# Recognition of IscX by a minibinder

The target is the Fe-S assembly protein IscX from Alphaproteobacteria.

Target sequence: MGLRWTDIHDIAIELEDAHPDVDIMHVRFTDLWKWVQALDDFDDDPEKSNEKVLEAIQMAWLDERD

Starting binder sequence: SNLSVEEKARELARLVRRYPGLPEEIRRRALLWLRVMRTIFPEALEGNEDAEYLFAGEPPPPGAQDELIARNLRPIFHIQFSKLRAAILAAAAQ

A model of the two together, with the target as the first chain:
């Protein structure tokens, strides 16, 4: 089974692997949305994203990098 | 601490408002967390005077109905609150 939008911790791990140099604090949500969908394991409906999910992923990504 | 995420969000809002001269990186990270908490745990900051001051003029957050996102975010915020509080108090002592 692939990653869903709500798998914010596992998504954060894969984002850090894929984008180690991104300034997470100032990430554009349009970029974040595209990068999550580009993860090899991602398998969810693009239309099920929303601002809440992207904010949660951003915060989990900040925690992962710490 | 035995504080709930809701209580920690309120304390974070109080600290950010109390110390307006925080280094920009600390302030920006704290405000980002407060925006997320306002969105995902709306009961935490609804009616909170400090959050109303900090987010004056911003649209109200959408209703929170995503229990799985909230559940996954809760432990992360507990850790990040401790780090942010320590950083704020250290910066305020400078």
């Amino acid at each position: 089974m692939g990653l869903r939008w709500t798998d914010i911790h596992d998504i954060a791990i894969e984002l850090e692997d894929a984008h180690p140099d991104v300034d997470i604090m100032h990430v554009r949500f349009t970029d974040l949305w595209k990068w999550v969908q580009a993860l090899d394991d991602f398998d969810d409906d693009p239309e099920k994203s929303n601002e809440k999910v992207l904010e949660a992923i951003q915060m989990a990504w900040l925690d992962e990098r710490d | 601490s035995n504080l709930s995420v809701e209580e920690k969000a309120r304390e974070l809002a109080r600290l950010v408002r109390r110390y307006p001269g925080l280094p920009e990186e600390i302030r920006r990270r704290a405000l980002l967390w407060l925006r997320v908490m306002r969105t995902i745990f709306p009961e935490a900051l609804e009616g909170n005077e400090d959050a109303e001051y900090l987010f004056a003029g911003e649209p109200p957050p959408p209703g929170a109905q995503d229990e799985l996102i909230a559940r996954n975010l809760r432990p992360i915020f507990h850790i990040q609150f401790s780090k942010l509080r320590a950083a704020i108090l250290a910066a305020a002592a400078q």

All structures and outcomes here are computed rather than measured, with each effect on binding inferred from a predicted complex and an assessment of its interface.

## Helix 2 and the loop before helix 4

The first mutant carries V36K, Q65E and D66L. In the starting design, which serves as the incumbent, V36 on binder helix 2 rests against target M59, while binder loop residues Q65 and D66 only graze target K52 and T6, respectively. Set against the incumbent, the mutant is predicted to bind far more weakly.

No reliable bound arrangement emerges, so there are no new contacts to inspect. Lysine may be a poor substitute for a compact, nonpolar valine beside methionine, but the loop edits could also be responsible.

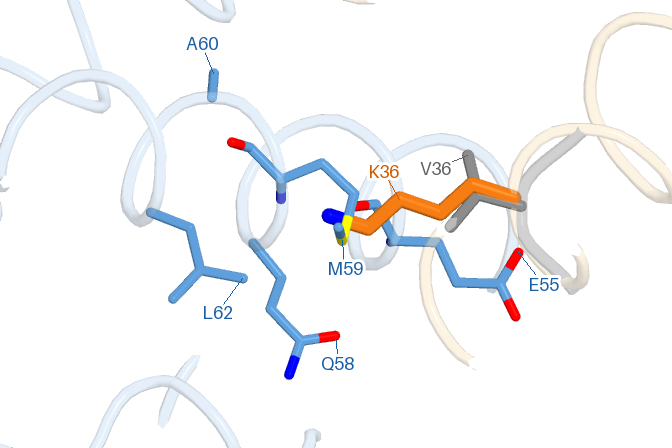
V36K, overlaid on the incumbent's pose near target E55, Q58 and M59, with the old side chain in gray, the new one in orange and target residues in blue. Here and below, any dashes link polar atoms that lie close in one sampled model; the text counts only contacts that most of the models share.

R28V and R29M replace neighboring arginines on binder helix 2. Both lie against target M25; R28 also touches and hydrogen-bonds to target H26, and R29 forms a salt bridge with target D66. Should these edits be made, recognition of the target is expected to deteriorate.

The binder's placement becomes uncertain. Neither new side chain can supply arginine's charge or hydrogen bonds, a plausible cost that cannot be apportioned between the positions.

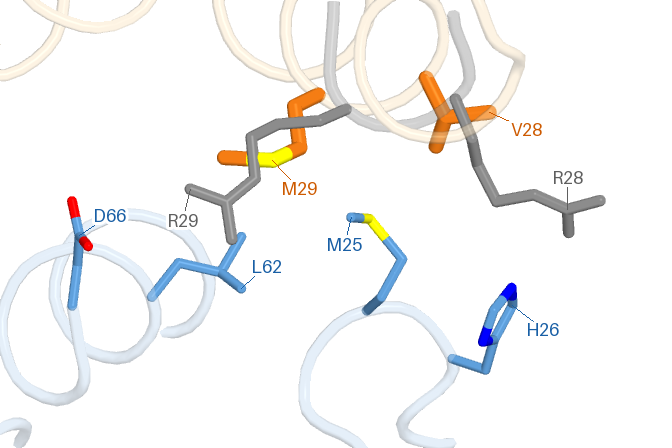
R28V and R29M beside target M25, H26, L62 and D66.

The next mutant combines W33L, G63W and D66M. Binder W33, on helix 2, leans on target M59. In the binder's loop, G63 makes a backbone hydrogen bond with target K52, and D66 brushes target T6. With these edits, predicted binding goes down.

Again the complex cannot be modelled with confidence. Glycine allows backbone conformations that tryptophan disfavors, so a disturbed loop is one possible cause.

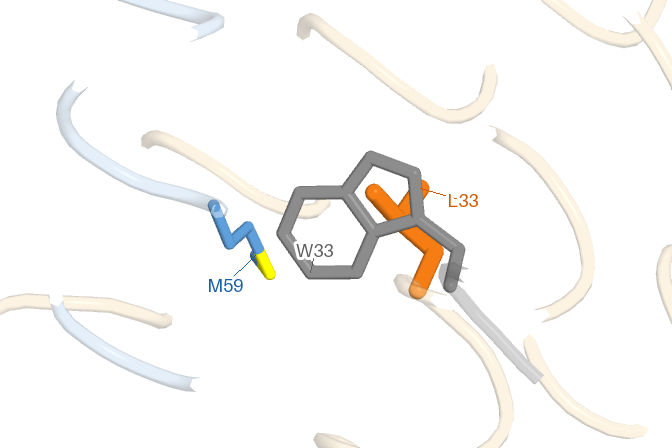
W33L next to target M59.

## Helix 4 and its partners on helix 2

E25K, I69M and I79M involve both contact helices. Binder E25, on helix 2, has no lasting contact with the target. On helix 4, I69 nestles against target T6 and V53, and I79 just reaches target D63. Relative to the incumbent, the predicted affinity is greatly lowered.

This mutant also lacks a dependable binding geometry. Flexible methionine may fill the space at binder position 69 less well than branched isoleucine, though that edit is not tested alone.

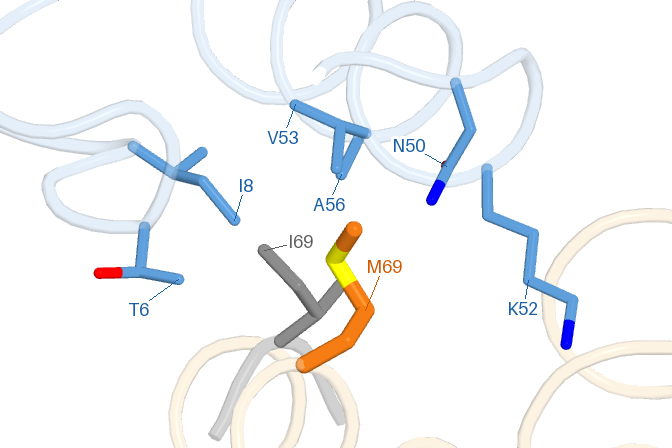
I69M among target T6, I8, V53 and A56.

W33L now appears with I79R. In the incumbent, the tryptophan meets target M59 and the isoleucine lies at the fringe of target D63. Following these edits, the binder is predicted to hold the target much more tightly, and the mutant becomes the incumbent.

Binder L33 still touches target M59, and R79 forms a salt bridge with target D63. Along helix 2, L32 loses target M59, L32 and R35 gain target E55, and R29 gains target L62. Since W33L also occurs in a mutant that fares poorly, the likelier source of the gain is the positive charge facing the aspartate, although the edits are not separated.

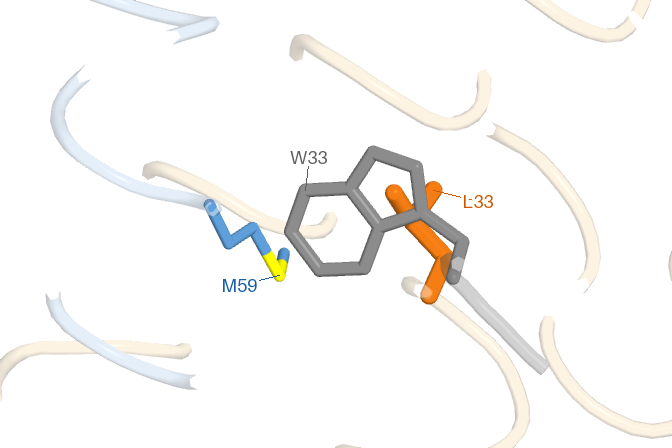
W33L and target M59.

## Around target K52, E55 and M59

I40Y and L68E alter a helix 2 isoleucine that skims target K52 and a helix 4 leucine that rests on target T6. Compared with the incumbent, modelled binding is stronger, and both edits are carried forward.

Binder Y40 lies against target K52 and A56 and hydrogen-bonds to the K52 backbone. Binder E68 keeps the contact with target T6 but sits near the like charge of target D7, while binder L73 loses touch with target M59. The tyrosine probably supplies the benefit, since its ring offers packing surface and its hydroxyl can reach the main chain.

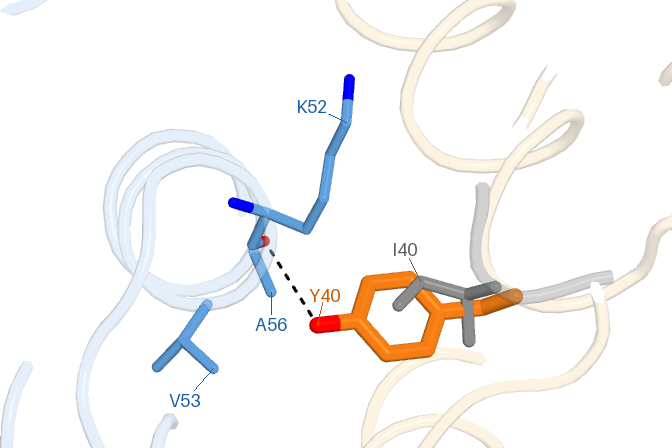
I40Y beside target K52, V53 and A56.

V36R and R79N move an arginine from one binder helix to the other. V36 currently touches target E55 and M59, and R79 pairs with target D63. Should both edits be made, recognition is predicted to continue essentially unaltered, so the incumbent stays.

Binder R36 keeps the valine's partners and adds a salt bridge to target E55, while N79 hydrogen-bonds to target D63. Other contacts shift, with binder R28 no longer packing against target M25 and H26. The new salt bridge may offset the lost one, and position 36 can evidently accommodate a positive charge in this setting.

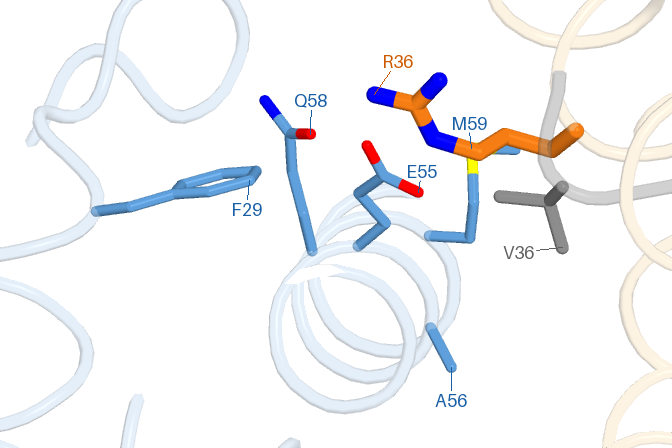
V36R near target E55, Q58 and M59.

Another mutant pairs V36Y with I69H, replacing the valine that meets target E55 and M59 and the isoleucine that meets target T6 and V53. Here, computed binding goes down sharply.

Both new side chains keep those partners, and Y36 adds packing and a hydrogen bond with target Q58. However, binder L32 loses target E55 and Q58, and binder R28 loses target M25. The tyrosine may crowd its helical neighbor, or polar histidine may suit the isoleucine's site poorly; the contacts do not settle which.

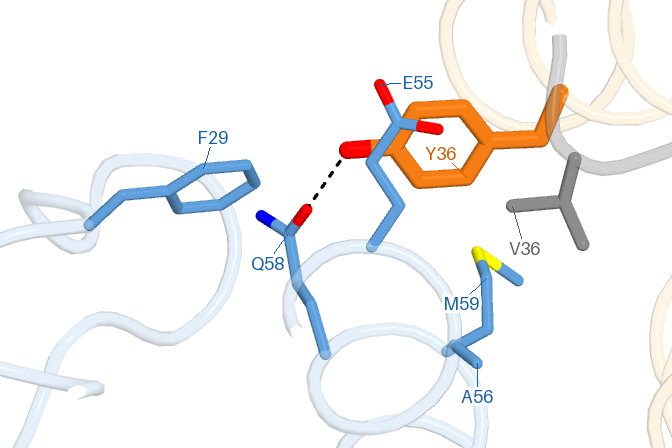
V36Y with target F29, E55, Q58 and M59.

Consider T39R and Q80R. Binder T39, on helix 2, touches target K52, while Q80, on helix 4, hydrogen-bonds to target D63 and D66. Relative to the incumbent, the expected affinity is neither appreciably raised nor lowered, and the edits are not kept.

Binder R39 forms a salt bridge with target E55, and R80 forms one with target D66 while lying along M59, L62 and D63. The glutamine's hydrogen bond to target D63 disappears, as does some packing by binder R28 and R29. These changes may cancel, especially as exposed ion pairs compete with water.

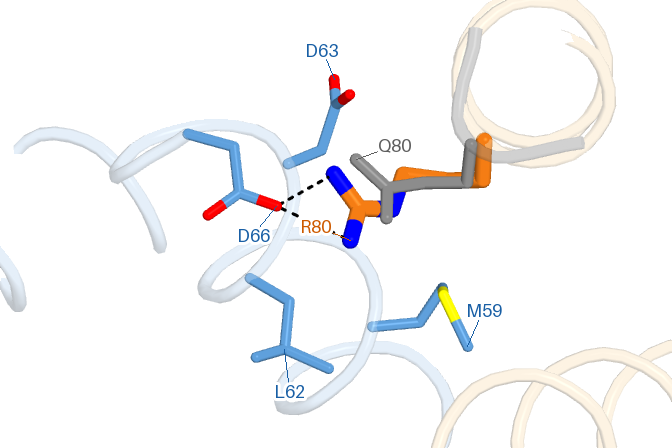
Q80R alongside target M59, L62, D63 and D66.

## The nonpolar contacts of binder L32 and I69

E25Y and L32N both fall on binder helix 2, where E25 makes only glancing contact with target M25 and H26, and L32 sits among target M25, E55 and Q58. Following these edits, the binder is predicted to bind less tightly.

Y25 finds no consistent partner, and N32 scarcely reaches target M59. Loss of the leucine's packing is the likely cause, since a small polar amide is a poor match for methionine and the carbon stems of nearby side chains.

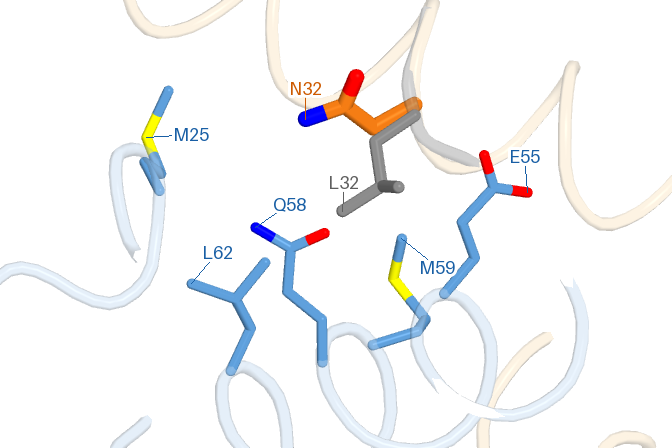
L32N amid target M25, E55, Q58 and M59.

L32Y, Y40W and E68G change the same leucine, the tyrosine against target K52 and A56, and the glutamate beside target T6 and D7. Versus the incumbent, predicted binding is weaker.

Binder Y32 spreads over target M25, Q58, M59 and L62 and hydrogen-bonds to the target backbone, and W40 preserves the tyrosine's contacts. G68 loses steady contact, however, while binder R29 and L33 part from target M25 and M59, respectively. The larger residue at 32 may displace its neighbors, and glycine may destabilize helix 4.

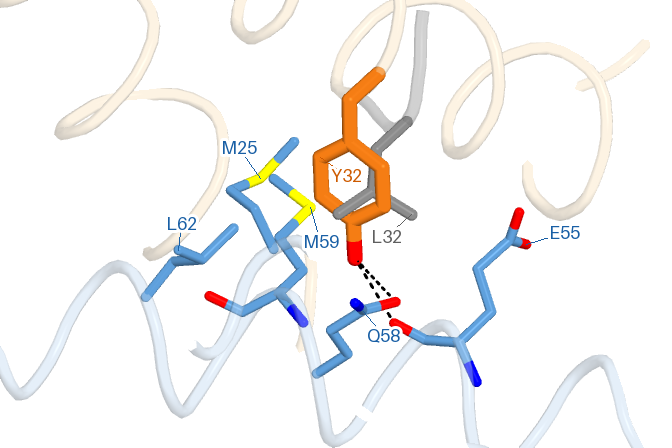
L32Y near target M25, Q58, M59 and L62.

I69K and R79E lie on binder helix 4, where I69 contacts target T6 and V53 and R79 pairs with target D63. Should they be made, recognition is expected to deteriorate severely.

K69 retains target T6 but loses V53, and E79 places its negative charge next to that of target D63. Either poorer nonpolar packing or the switch from attraction to repulsion could explain the decline, and both may contribute.

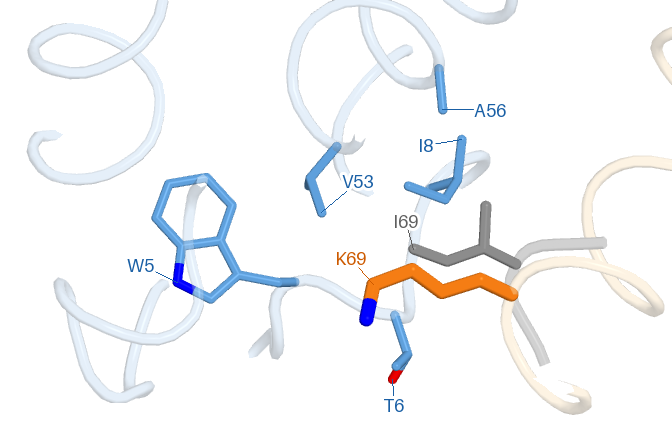
I69K beside target T6, I8, V53 and A56.

L32N and I69N put asparagine in place of the leucine against target M25, E55 and Q58 and the isoleucine against target T6 and V53. What happens to modelled binding is that it falls steeply.

The prediction yields no trustworthy placement of the binder. The drop exceeds that of the earlier mutant containing L32N, which suggests that binder I69 makes its own contribution.

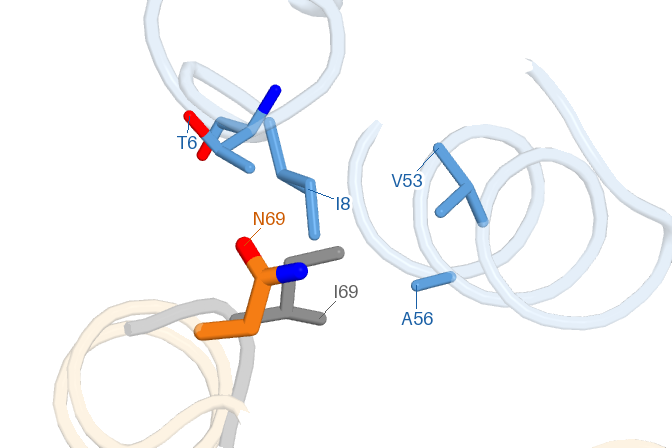
I69N with target T6, I8, V53 and A56.

## From target M25 across to the backbone contacts

Consider R29W and K83H. Binder R29 lies against target M25 and L62 and forms a salt bridge with target D66, which binder K83 also touches. Predicted affinity is about level with that of the incumbent, which is retained.

W29 keeps only target M25, and H83 has no regular partner. Elsewhere, binder E25 gains a hydrogen bond to target H26, and binder I69 reaches target I8. The charged contacts with target D66 thus appear dispensable, or at least replaceable.

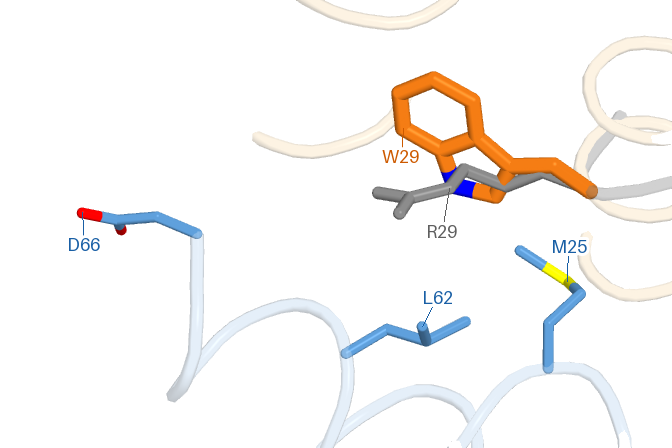
R29W near target M25, L62 and D66.

R28S, L33W and F77H come together in the next mutant. Binder R28 rests on target M25 and H26, while L33 and the helix 4 residue F77 both touch target M59. Following these edits, the binder is expected to bind more tightly, and this mutant becomes the incumbent.

The restored W33 lies against target M59, whereas S28 and H77 only graze target M25 and M59, respectively. Binder L32 regains target M59, and Y40 adds a hydrogen bond to the backbone of target V53. Helix 2 may be better seated, but no single edit can take the credit.

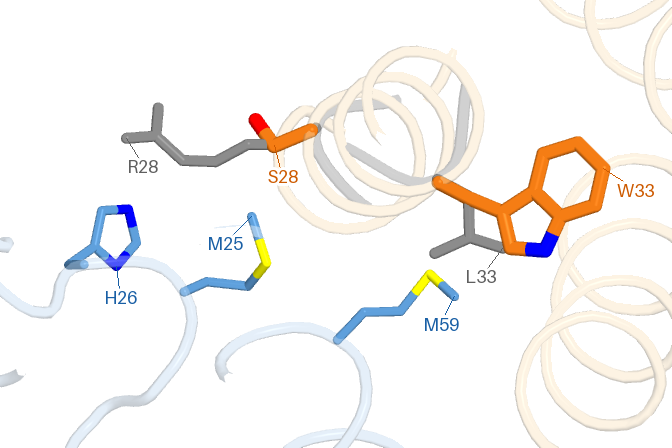
R28S and L33W beside target M25, H26 and M59.

L32F, Y40F and N72F each introduce phenylalanine. Binder L32 now touches target E55, Q58 and M59, and Y40 hydrogen-bonds to the backbone of target K52 and V53. N72, on helix 4, bonds to the backbone of target T6 and touches target I8. Against the incumbent, the mutant's predicted binding is far weaker.

All the new rings contact the target, with F32 covering M25, Q58, M59 and L62, but F40 and F72 cannot form the side-chain hydrogen bonds of their predecessors. Binder R35 and I76 also lose target E55 and I8, respectively. The missing bonds to the backbone are a likely cause, despite new hydrogen bonds elsewhere, and bulk at position 32 may add to the cost.

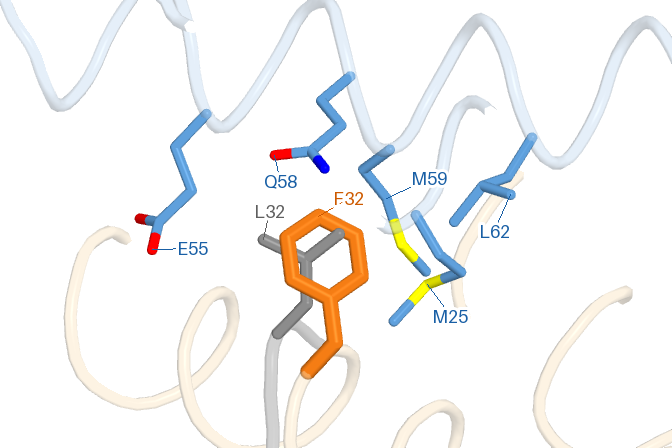
L32F among target M25, Q58, M59 and L62.

## The interface as a whole

The best design differs from the start by R28S, I40Y, L68E, F77H and I79R. It is predicted to bind far better, through a confidently modelled interface.

Final binder sequence: SNLSVEEKARELARLVRRYPGLPEEIRSRALLWLRVMRTYFPEALEGNEDAEYLFAGEPPPPGAQDEEIARNLRPIHHRQFSKLRAAILAAAAQ

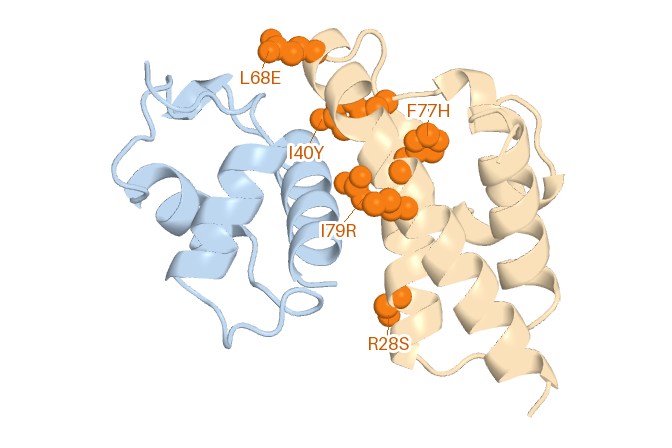
The final complex, with the target in pale blue, the binder in pale orange and side chains that differ from the start as orange spheres.

Because every mutant combines edits, preferences at individual positions remain inferences. The predictions favor a nonpolar center, with binder L32, W33 and V36 around target M59, and binder I69, L73 and I76 across target T6, I8, V53, A56 and A60. Leucine at 32 and isoleucine at 69 seem especially worth keeping, as every mutant that replaces either fares worse.

Around that center, the predictions favor side chains that hydrogen-bond to the target backbone, namely tyrosine at binder position 40 and asparagine at 72, and an arginine or neutral hydrogen-bond donor at 79, facing target D63. Binder positions 28, 29, 39, 80 and 83 appear more permissive, and extra arginines bring no clear predicted gain. The changes to avoid in the binder are aromatic or small polar residues at 32, polar or charged residues at 69, loss of hydrogen bonding at 40 and 72, and a negative charge at 79.